# Tuning a nanobody against a Rieske iron-sulfur subunit

The target is the ubiquinol-cytochrome c reductase iron-sulfur subunit from Streptomycetaceae, possibly just one domain of it. Every structure and effect described here is a prediction, and no binding measurements are involved.

Target sequence: MAAPGSGDPVYLQQPEEGRYTALSGVCTHSGCTVNPPEDGRFVCPCHNSCFDAATGAVLQGPATKALARFGITRTGDQLHLGTETA

Starting nanobody: QVQLQESGGGLVQAGGSLRVSCAASGRTSSIATTAWFRQAPGKEREFLAAMLRSGITVYGDSVRGRFTISRDYAKNSVDLQLDGLRPEDTAVYYCAALKQPGVVHLRGRADYWGQGTQVTVSS

Here is the predicted structure of the unmutated complex.
Amino acid sequence: MAAPGSGDPVYLQQPEEGRYTALSGVCTHSGCTVNPPEDGRFVCPCHNSCFDAATGAVLQGPATKALARFGITRTGDQLHLGTETA
Amino acid sequence: QVQLQESGGGLVQAGGSLRVSCAASGRTSSIATTAWFRQAPGKEREFLAAMLRSGITVYGDSVRGRFTISRDYAKNSVDLQLDGLRPEDTAVYYCAALKQPGVVHLRGRADYWGQGTQVTVSS
């Protein structure tokens, strides 16, 4: 699934029980969609940038910027997505 | 392999409510996420809410508190309750389904789409 920019994917992760994060799936190098996370990492299929699945931090270039984060708040079983943050 | 059909749209006065429903048929066990979007004329498709297989619901920022997504097990549908409707909510409402778990698409990408149901809110 390597189509660049398709649909502005947001991956929902739960790095700890009860805590959710929302990370953009748009690679910061060239805009390709990163693959679903595996072994704690997102891998972009276009140029093999890697990002930490819990934080979005760059683990391997050519990307130099972390994945964008979205604000997220929780009320019970409801998650509310906020605006994109850095 | 999956067909989605929306129903429940129509004309309603401002302040009113509607419930739109999404029925799925075919290989529905492959669906990880069912989502609702809308598209007004001249505007981009807007993410409203999603129901994950786990039962977790996800809401976009623009509809916080006014729309509620739920699963109707008797009808095997995913419904969106639209409360406090305003003229700016006028749009075609689309049901969508994704096979990939753990992701939502803000600009309306999905593996399957319904045909849409028109909701028109008069002042």

Numbering is sequential along each chain, rather than by an antibody scheme.

The 123-residue nanobody holds the target mainly through two loops. CDR2 runs beside a target strand, making backbone hydrogen bonds to Asp77 and Leu79, and to Leu81, which also pairs with the nanobody's framework Asp61. CDR3 follows the target's N-terminal stretch, pairing with the backbone of Gly7, Asp8, Val10 and Leu12. Its Leu106 side chain rests against target Val10 and Phe70.

Each round applies one or two nanobody swaps to the running best and is compared with it.

## Round 1: Ile56Val and Gly102Thr

With Ile56Val in CDR2 and Gly102Thr in CDR3, the design ranks worse, and both swaps are dropped. The shorter Val56 still touches target Leu79 but no longer Asp77, and its neighbour Thr57 loses a hydrogen bond to the Asp77 backbone. Thr102 keeps glycine's backbone bond to target Leu12. The visible losses are in CDR2, though either swap could be responsible.

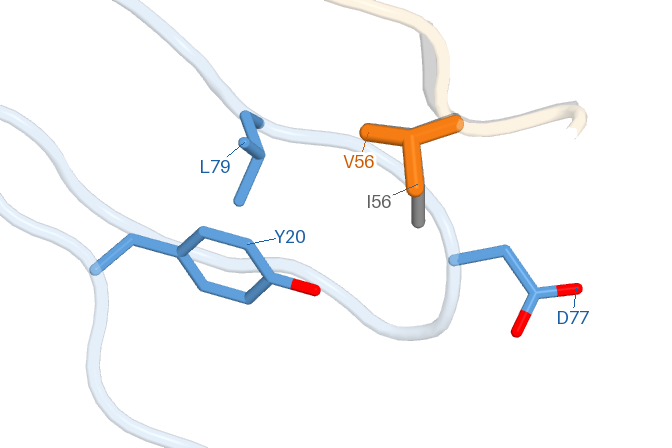
Ile56Val near Tyr20, Asp77 and Leu79, with the old side chain gray, the new one orange and target residues blue. Dashes in these pictures mark polar contacts in a single prediction; some don't hold up in repeat predictions, and the text doesn't count them.

## Round 2: Tyr59Phe

Tyr59Phe in CDR2 ranks about the same and is not kept. Phenylalanine preserves the ring's contact with target Gln78 and His80 and the backbone bonds to Leu79 and Leu81, suggesting that the hydroxyl contributes little.

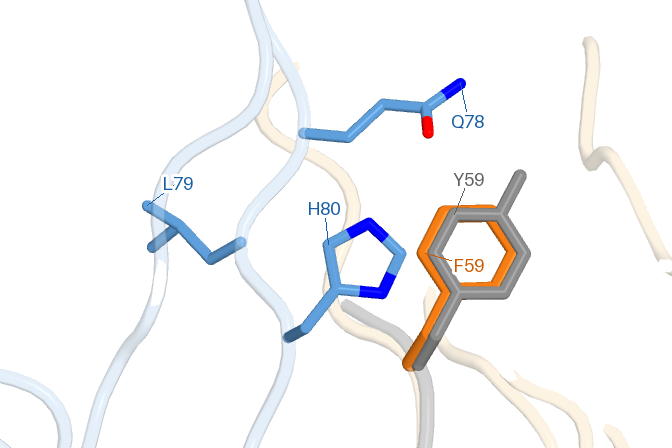
Tyr59Phe beside target Gln78, Leu79 and His80.

## Round 3: Leu106Trp and Arg107Tyr

The CDR3 pair Leu106Trp and Arg107Tyr underperforms in silico and is set aside. The pose shifts: Trp106 meets target Pro9, Tyr11 and Thr33, giving up leucine's place against Val10 and Phe70. Backbone bonds from this loop to target Gly7, Asp8 and Val10 disappear. The aromatic pair may be too bulky for the original arrangement.

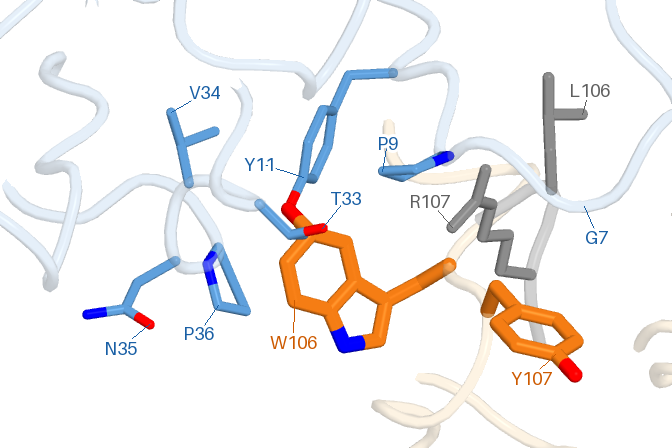
Leu106Trp and Arg107Tyr near target Gly7, Pro9, Tyr11 and Thr33, with the old binder laid onto the new pose.

## Round 4: Arg107Gly

Arg107Gly alone is expected to hurt, so arginine stays. Glycine bonds to the backbone of both target Gly7 and Asp8, but arginine's side-chain contact with them is gone. A long, positive side chain probably suits the acidic Asp8, and glycine may also loosen the loop.

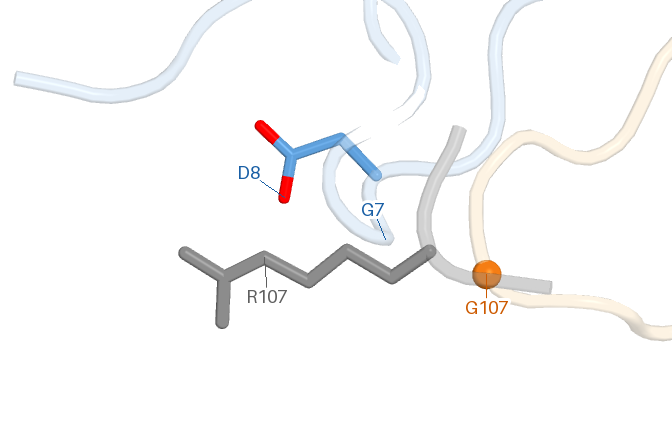
Arg107Gly beside target Gly7 and Asp8.

## Round 5: Ile56Leu and Tyr59Asn

Ile56Leu with Tyr59Asn, both in CDR2, ranks better and becomes the running best. Leu56 keeps contact with target Asp77 and trades Leu79 for Tyr20, whose ring is a suitable hydrophobic partner. Asn59 gives up tyrosine's contact with target Gln78 and His80, but retains the backbone pairing and adds a side-chain hydrogen bond to the Leu79 backbone. The gain cannot be assigned to either swap alone.

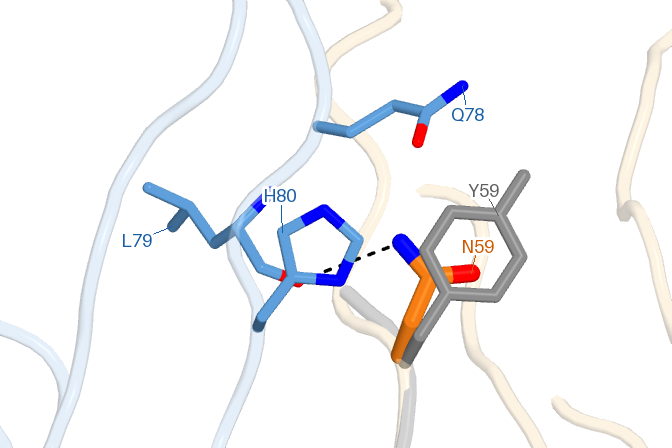
Tyr59Asn beside target Gln78, Leu79 and His80.

## Round 6: Leu52Tyr and Leu106Ile

Combining Leu52Tyr in CDR2 with Leu106Ile in CDR3 is expected to give a much weaker binder, and neither is kept. The model finds no reliable placement, leaving no new contacts to interpret. Leu52 had no consistent target contact, whereas Leu106 sat against target Val10 and Phe70. Isoleucine's earlier branching might fit poorly there, or Tyr52 might disturb its own loop.

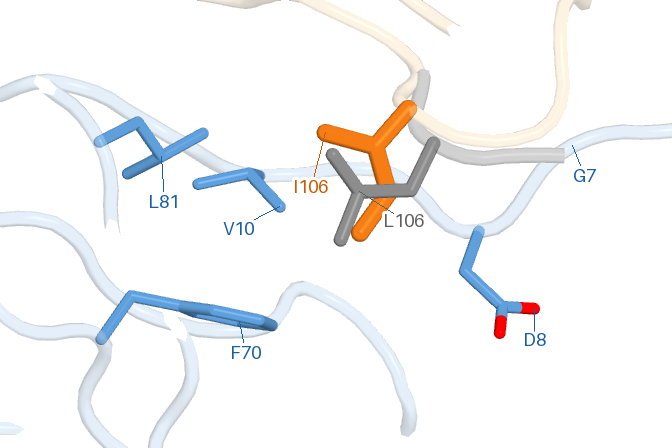
Leu106Ile with target Gly7, Asp8, Val10, Phe70 and Leu81.

## Round 7: His105Tyr

His105Tyr in CDR3 outperforms the running best in silico and is carried forward. Both rings touch target Gly7 and Pro9, so the contacts alone do not explain the gain. Tyrosine's larger ring may cover proline better, a common favorable pairing.

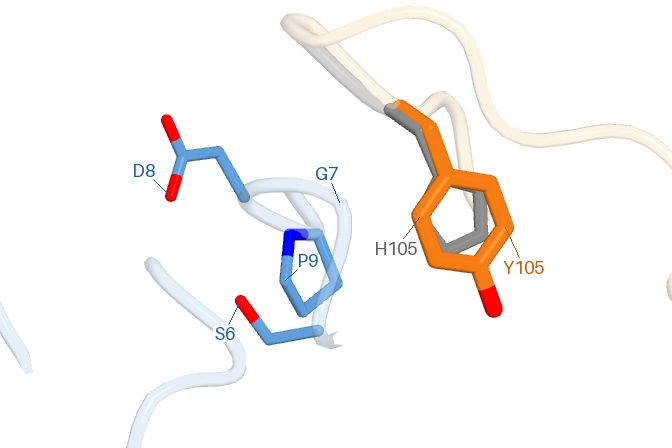
His105Tyr beside target Ser6, Gly7, Asp8 and Pro9.

## Round 8: Thr57Ser

Thr57Ser in CDR2 is expected to help and joins the running best. The backbone bonds to target Asp77 and Leu79 persist, while nearby nanobody Asn59 switches its side-chain bond from the Leu79 backbone to Gln78. Removing threonine's methyl group may let this segment settle more comfortably.

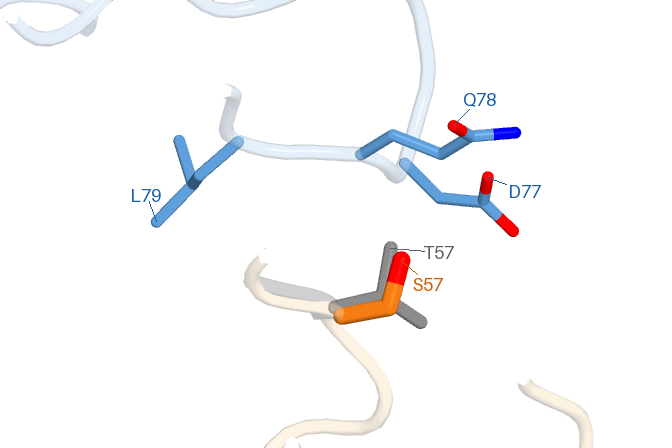
Thr57Ser beside target Asp77, Gln78 and Leu79.

## Round 9: Val104Leu and Arg109Ile

Val104Leu and Arg109Ile in CDR3 together rank far worse and are discarded. Leu104 keeps the backbone bond to target Val10 and reaches Leu12, while Ile109 lies against Ser6 and Gly7, which arginine only grazed. However, nanobody Val58 loses target Leu12, and Val103 loses Pro9. The new contacts may come at the expense of more useful ones.

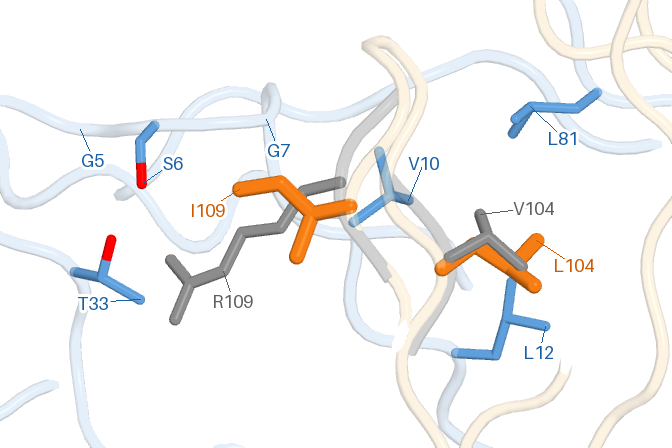
Val104Leu and Arg109Ile among target Ser6, Gly7, Val10, Leu12 and neighbouring residues.

## Round 10: Leu56Gly and Arg109His

Leu56Gly in CDR2 with Arg109His in CDR3 is expected to be a far weaker binder, so the running best stands. Gly56 loses target Tyr20 and only brushes Asp77. His109, like arginine, makes only glancing contact. Removing leucine's hydrophobic surface is the more visible cost, although the lost charge at 109 could also matter.

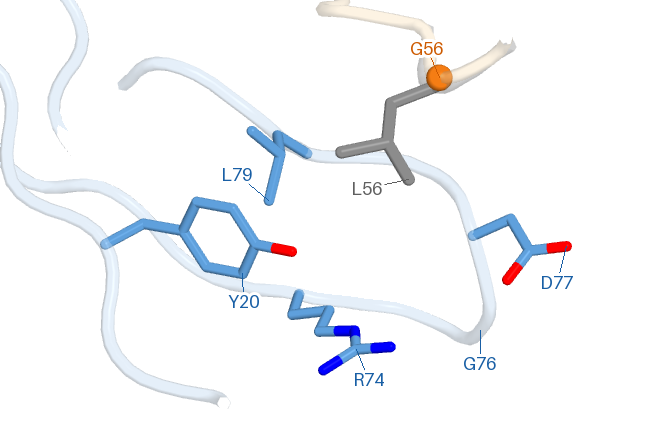
Leu56Gly near target Tyr20, Arg74, Gly76, Asp77 and Leu79.

## Round 11: Ser57Glu and Arg109Ala

Ser57Glu in CDR2 plus Arg109Ala in CDR3 underperforms in silico and is not retained. Glu57 keeps the backbone pairing and hydrogen-bonds to target Gln78, but nanobody Asn59 loses its own bond to that residue. Ala109 merely skims target Gly7. Both swaps make the nanobody more negative, which may be unfavorable near target Asp77 and Asp8.

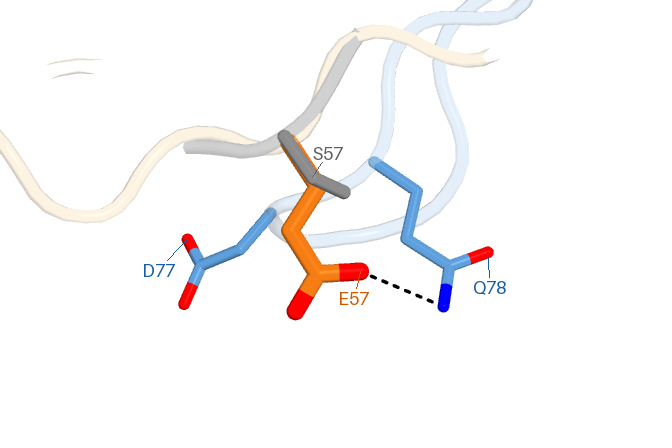
Ser57Glu beside target Asp77 and Gln78.

## Round 12: Leu106Phe

Leu106Phe in CDR3 ranks far worse by itself, so leucine remains. The ring touches target Pro4 and Leu81 instead of Val10 and Phe70, and the backbone bonds to Gly7 and Asp8 vanish. Nanobody Arg107 also loses the salt bridge it makes with Asp8 in the running best. This site appears to need leucine's shape as well as its hydrophobicity.

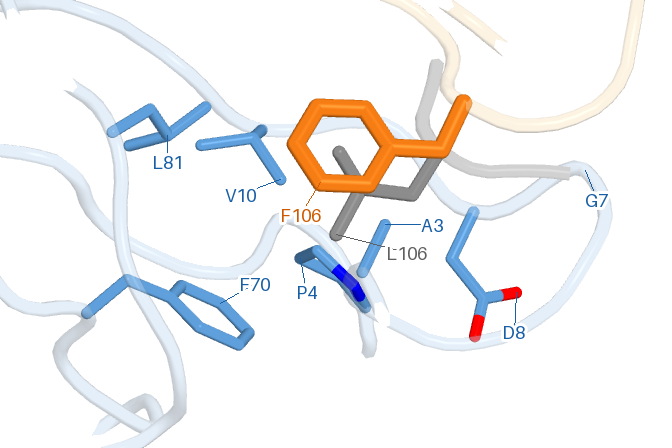
Leu106Phe among target Pro4, Gly7, Asp8, Val10, Phe70 and Leu81.

## Round 13: Asn59Ser

Asn59Ser in CDR2 is expected to hurt and is dropped. Serine keeps the backbone pairing and the bond to target Gln78, and even adds a hydrogen bond to His80. The contacts do not account for this result: an extra hydrogen bond does not guarantee a better design.

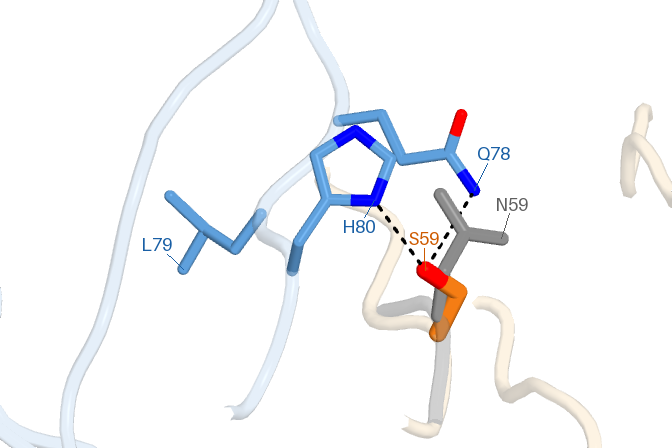
Asn59Ser beside target Gln78, Leu79 and His80.

## Round 14: Gly102Ile and Arg107Ala

With Gly102Ile and Arg107Ala in CDR3, the design ranks far worse, and neither swap survives. The pose moves, and Ile102 touches target Tyr11 in place of glycine's backbone bond to Leu12. Ala107 has no lasting contact, forfeiting arginine's hold on target Gly7 and Asp8. Nanobody Val103 also loses target Pro9 and Tyr11. Weakening both ends of this segment plausibly lets it slide.

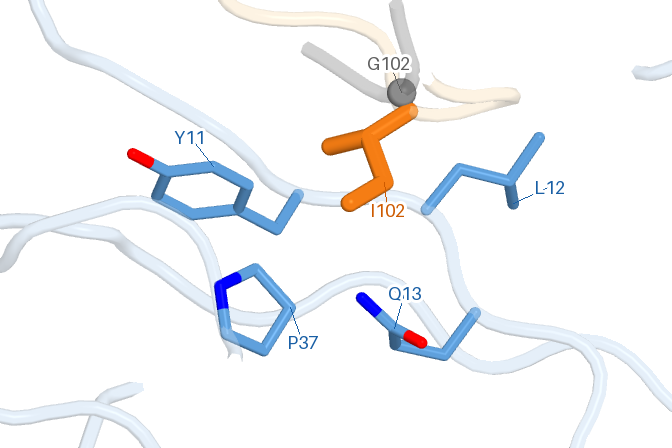
Gly102Ile near target Tyr11, Leu12, Gln13 and Pro37.

## Round 15: Tyr105Lys

Tyr105Lys in CDR3 is expected to make a much weaker binder, and tyrosine stays. The variant cannot be placed on the target with confidence. Histidine and tyrosine both offer a flat ring to target Gly7 and Pro9, which a flexible, charged lysine probably cannot replace.

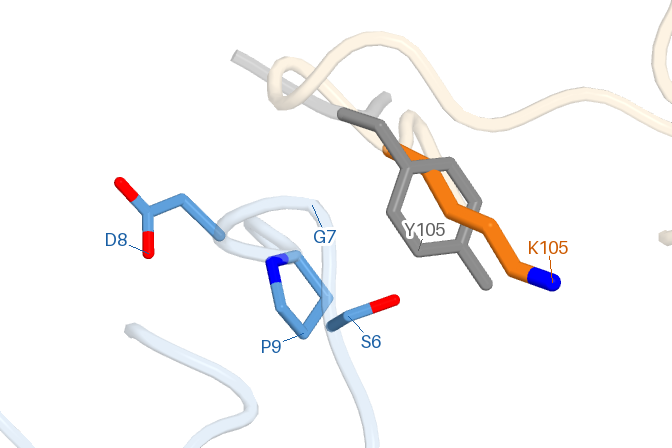
Tyr105Lys near target Ser6, Gly7, Asp8 and Pro9, with the variant laid onto the earlier design's pose.

## Round 16: Arg107Lys and Arg109Lys

Arg107Lys with Arg109Lys in CDR3 outperforms the running best in silico, and both are kept. Lys107 preserves the backbone bond to target Gly7 and contact with Gly7 and Asp8, though without the salt bridge. Lys109 settles against Gly7, and nanobody Asn59 regains its side-chain bond to the target Leu79 backbone. Slimmer side chains with the same charge may fit better, but neither swap is tested alone.

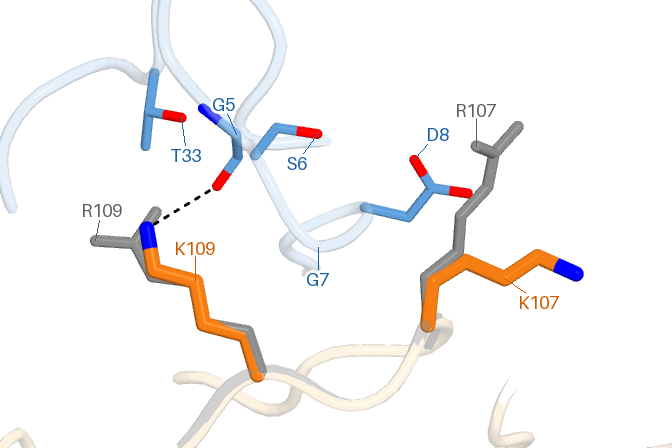
Arg107Lys and Arg109Lys near target Gly5, Ser6, Gly7, Asp8 and Thr33.

## The final design

The best design overall comes from round 16 and carries Ile56Leu, Thr57Ser, Tyr59Asn, His105Tyr, Arg107Lys and Arg109Lys. It ranks far better than the start, and its interface is predicted with confidence.

Final nanobody: QVQLQESGGGLVQAGGSLRVSCAASGRTSSIATTAWFRQAPGKEREFLAAMLRSGLSVNGDSVRGRFTISRDYAKNSVDLQLDGLRPEDTAVYYCAALKQPGVVYLKGKADYWGQGTQVTVSS

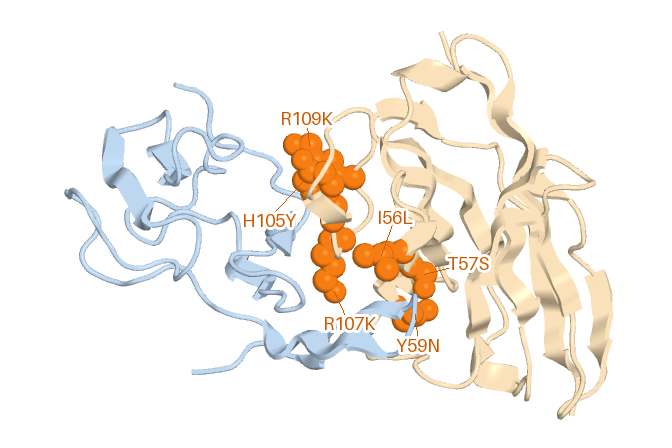
The final complex, with the target pale blue, the nanobody pale orange and side chains that differ from the start as orange spheres.

## What this target wants

The predictions favor preserving two stretches of backbone pairing: nanobody positions 57, 59 and 61 with target Asp77, Leu79 and Leu81, and positions 102, 104, 106 and 107 with target Leu12, Val10, Asp8 and Gly7.

In CDR3, single swaps support leucine at 106 against target Val10 and Phe70, a ring at 105 (preferably tyrosine) over Pro9, and a side chain at 107 that reaches Asp8. The best combination has lysine at both 107 and 109. In CDR2, the predictions favor a small serine at 57 and asparagine over serine at 59. Leucine at 56, against target Tyr20, is supported by paired swaps only.

They argue against aromatic bulk at 106, lysine at 105 and stripping the side chain from 107. Shrinking 56, enlarging 102 or 104, and removing the charge at 109 also appear unfavorable, though each is seen only alongside another swap.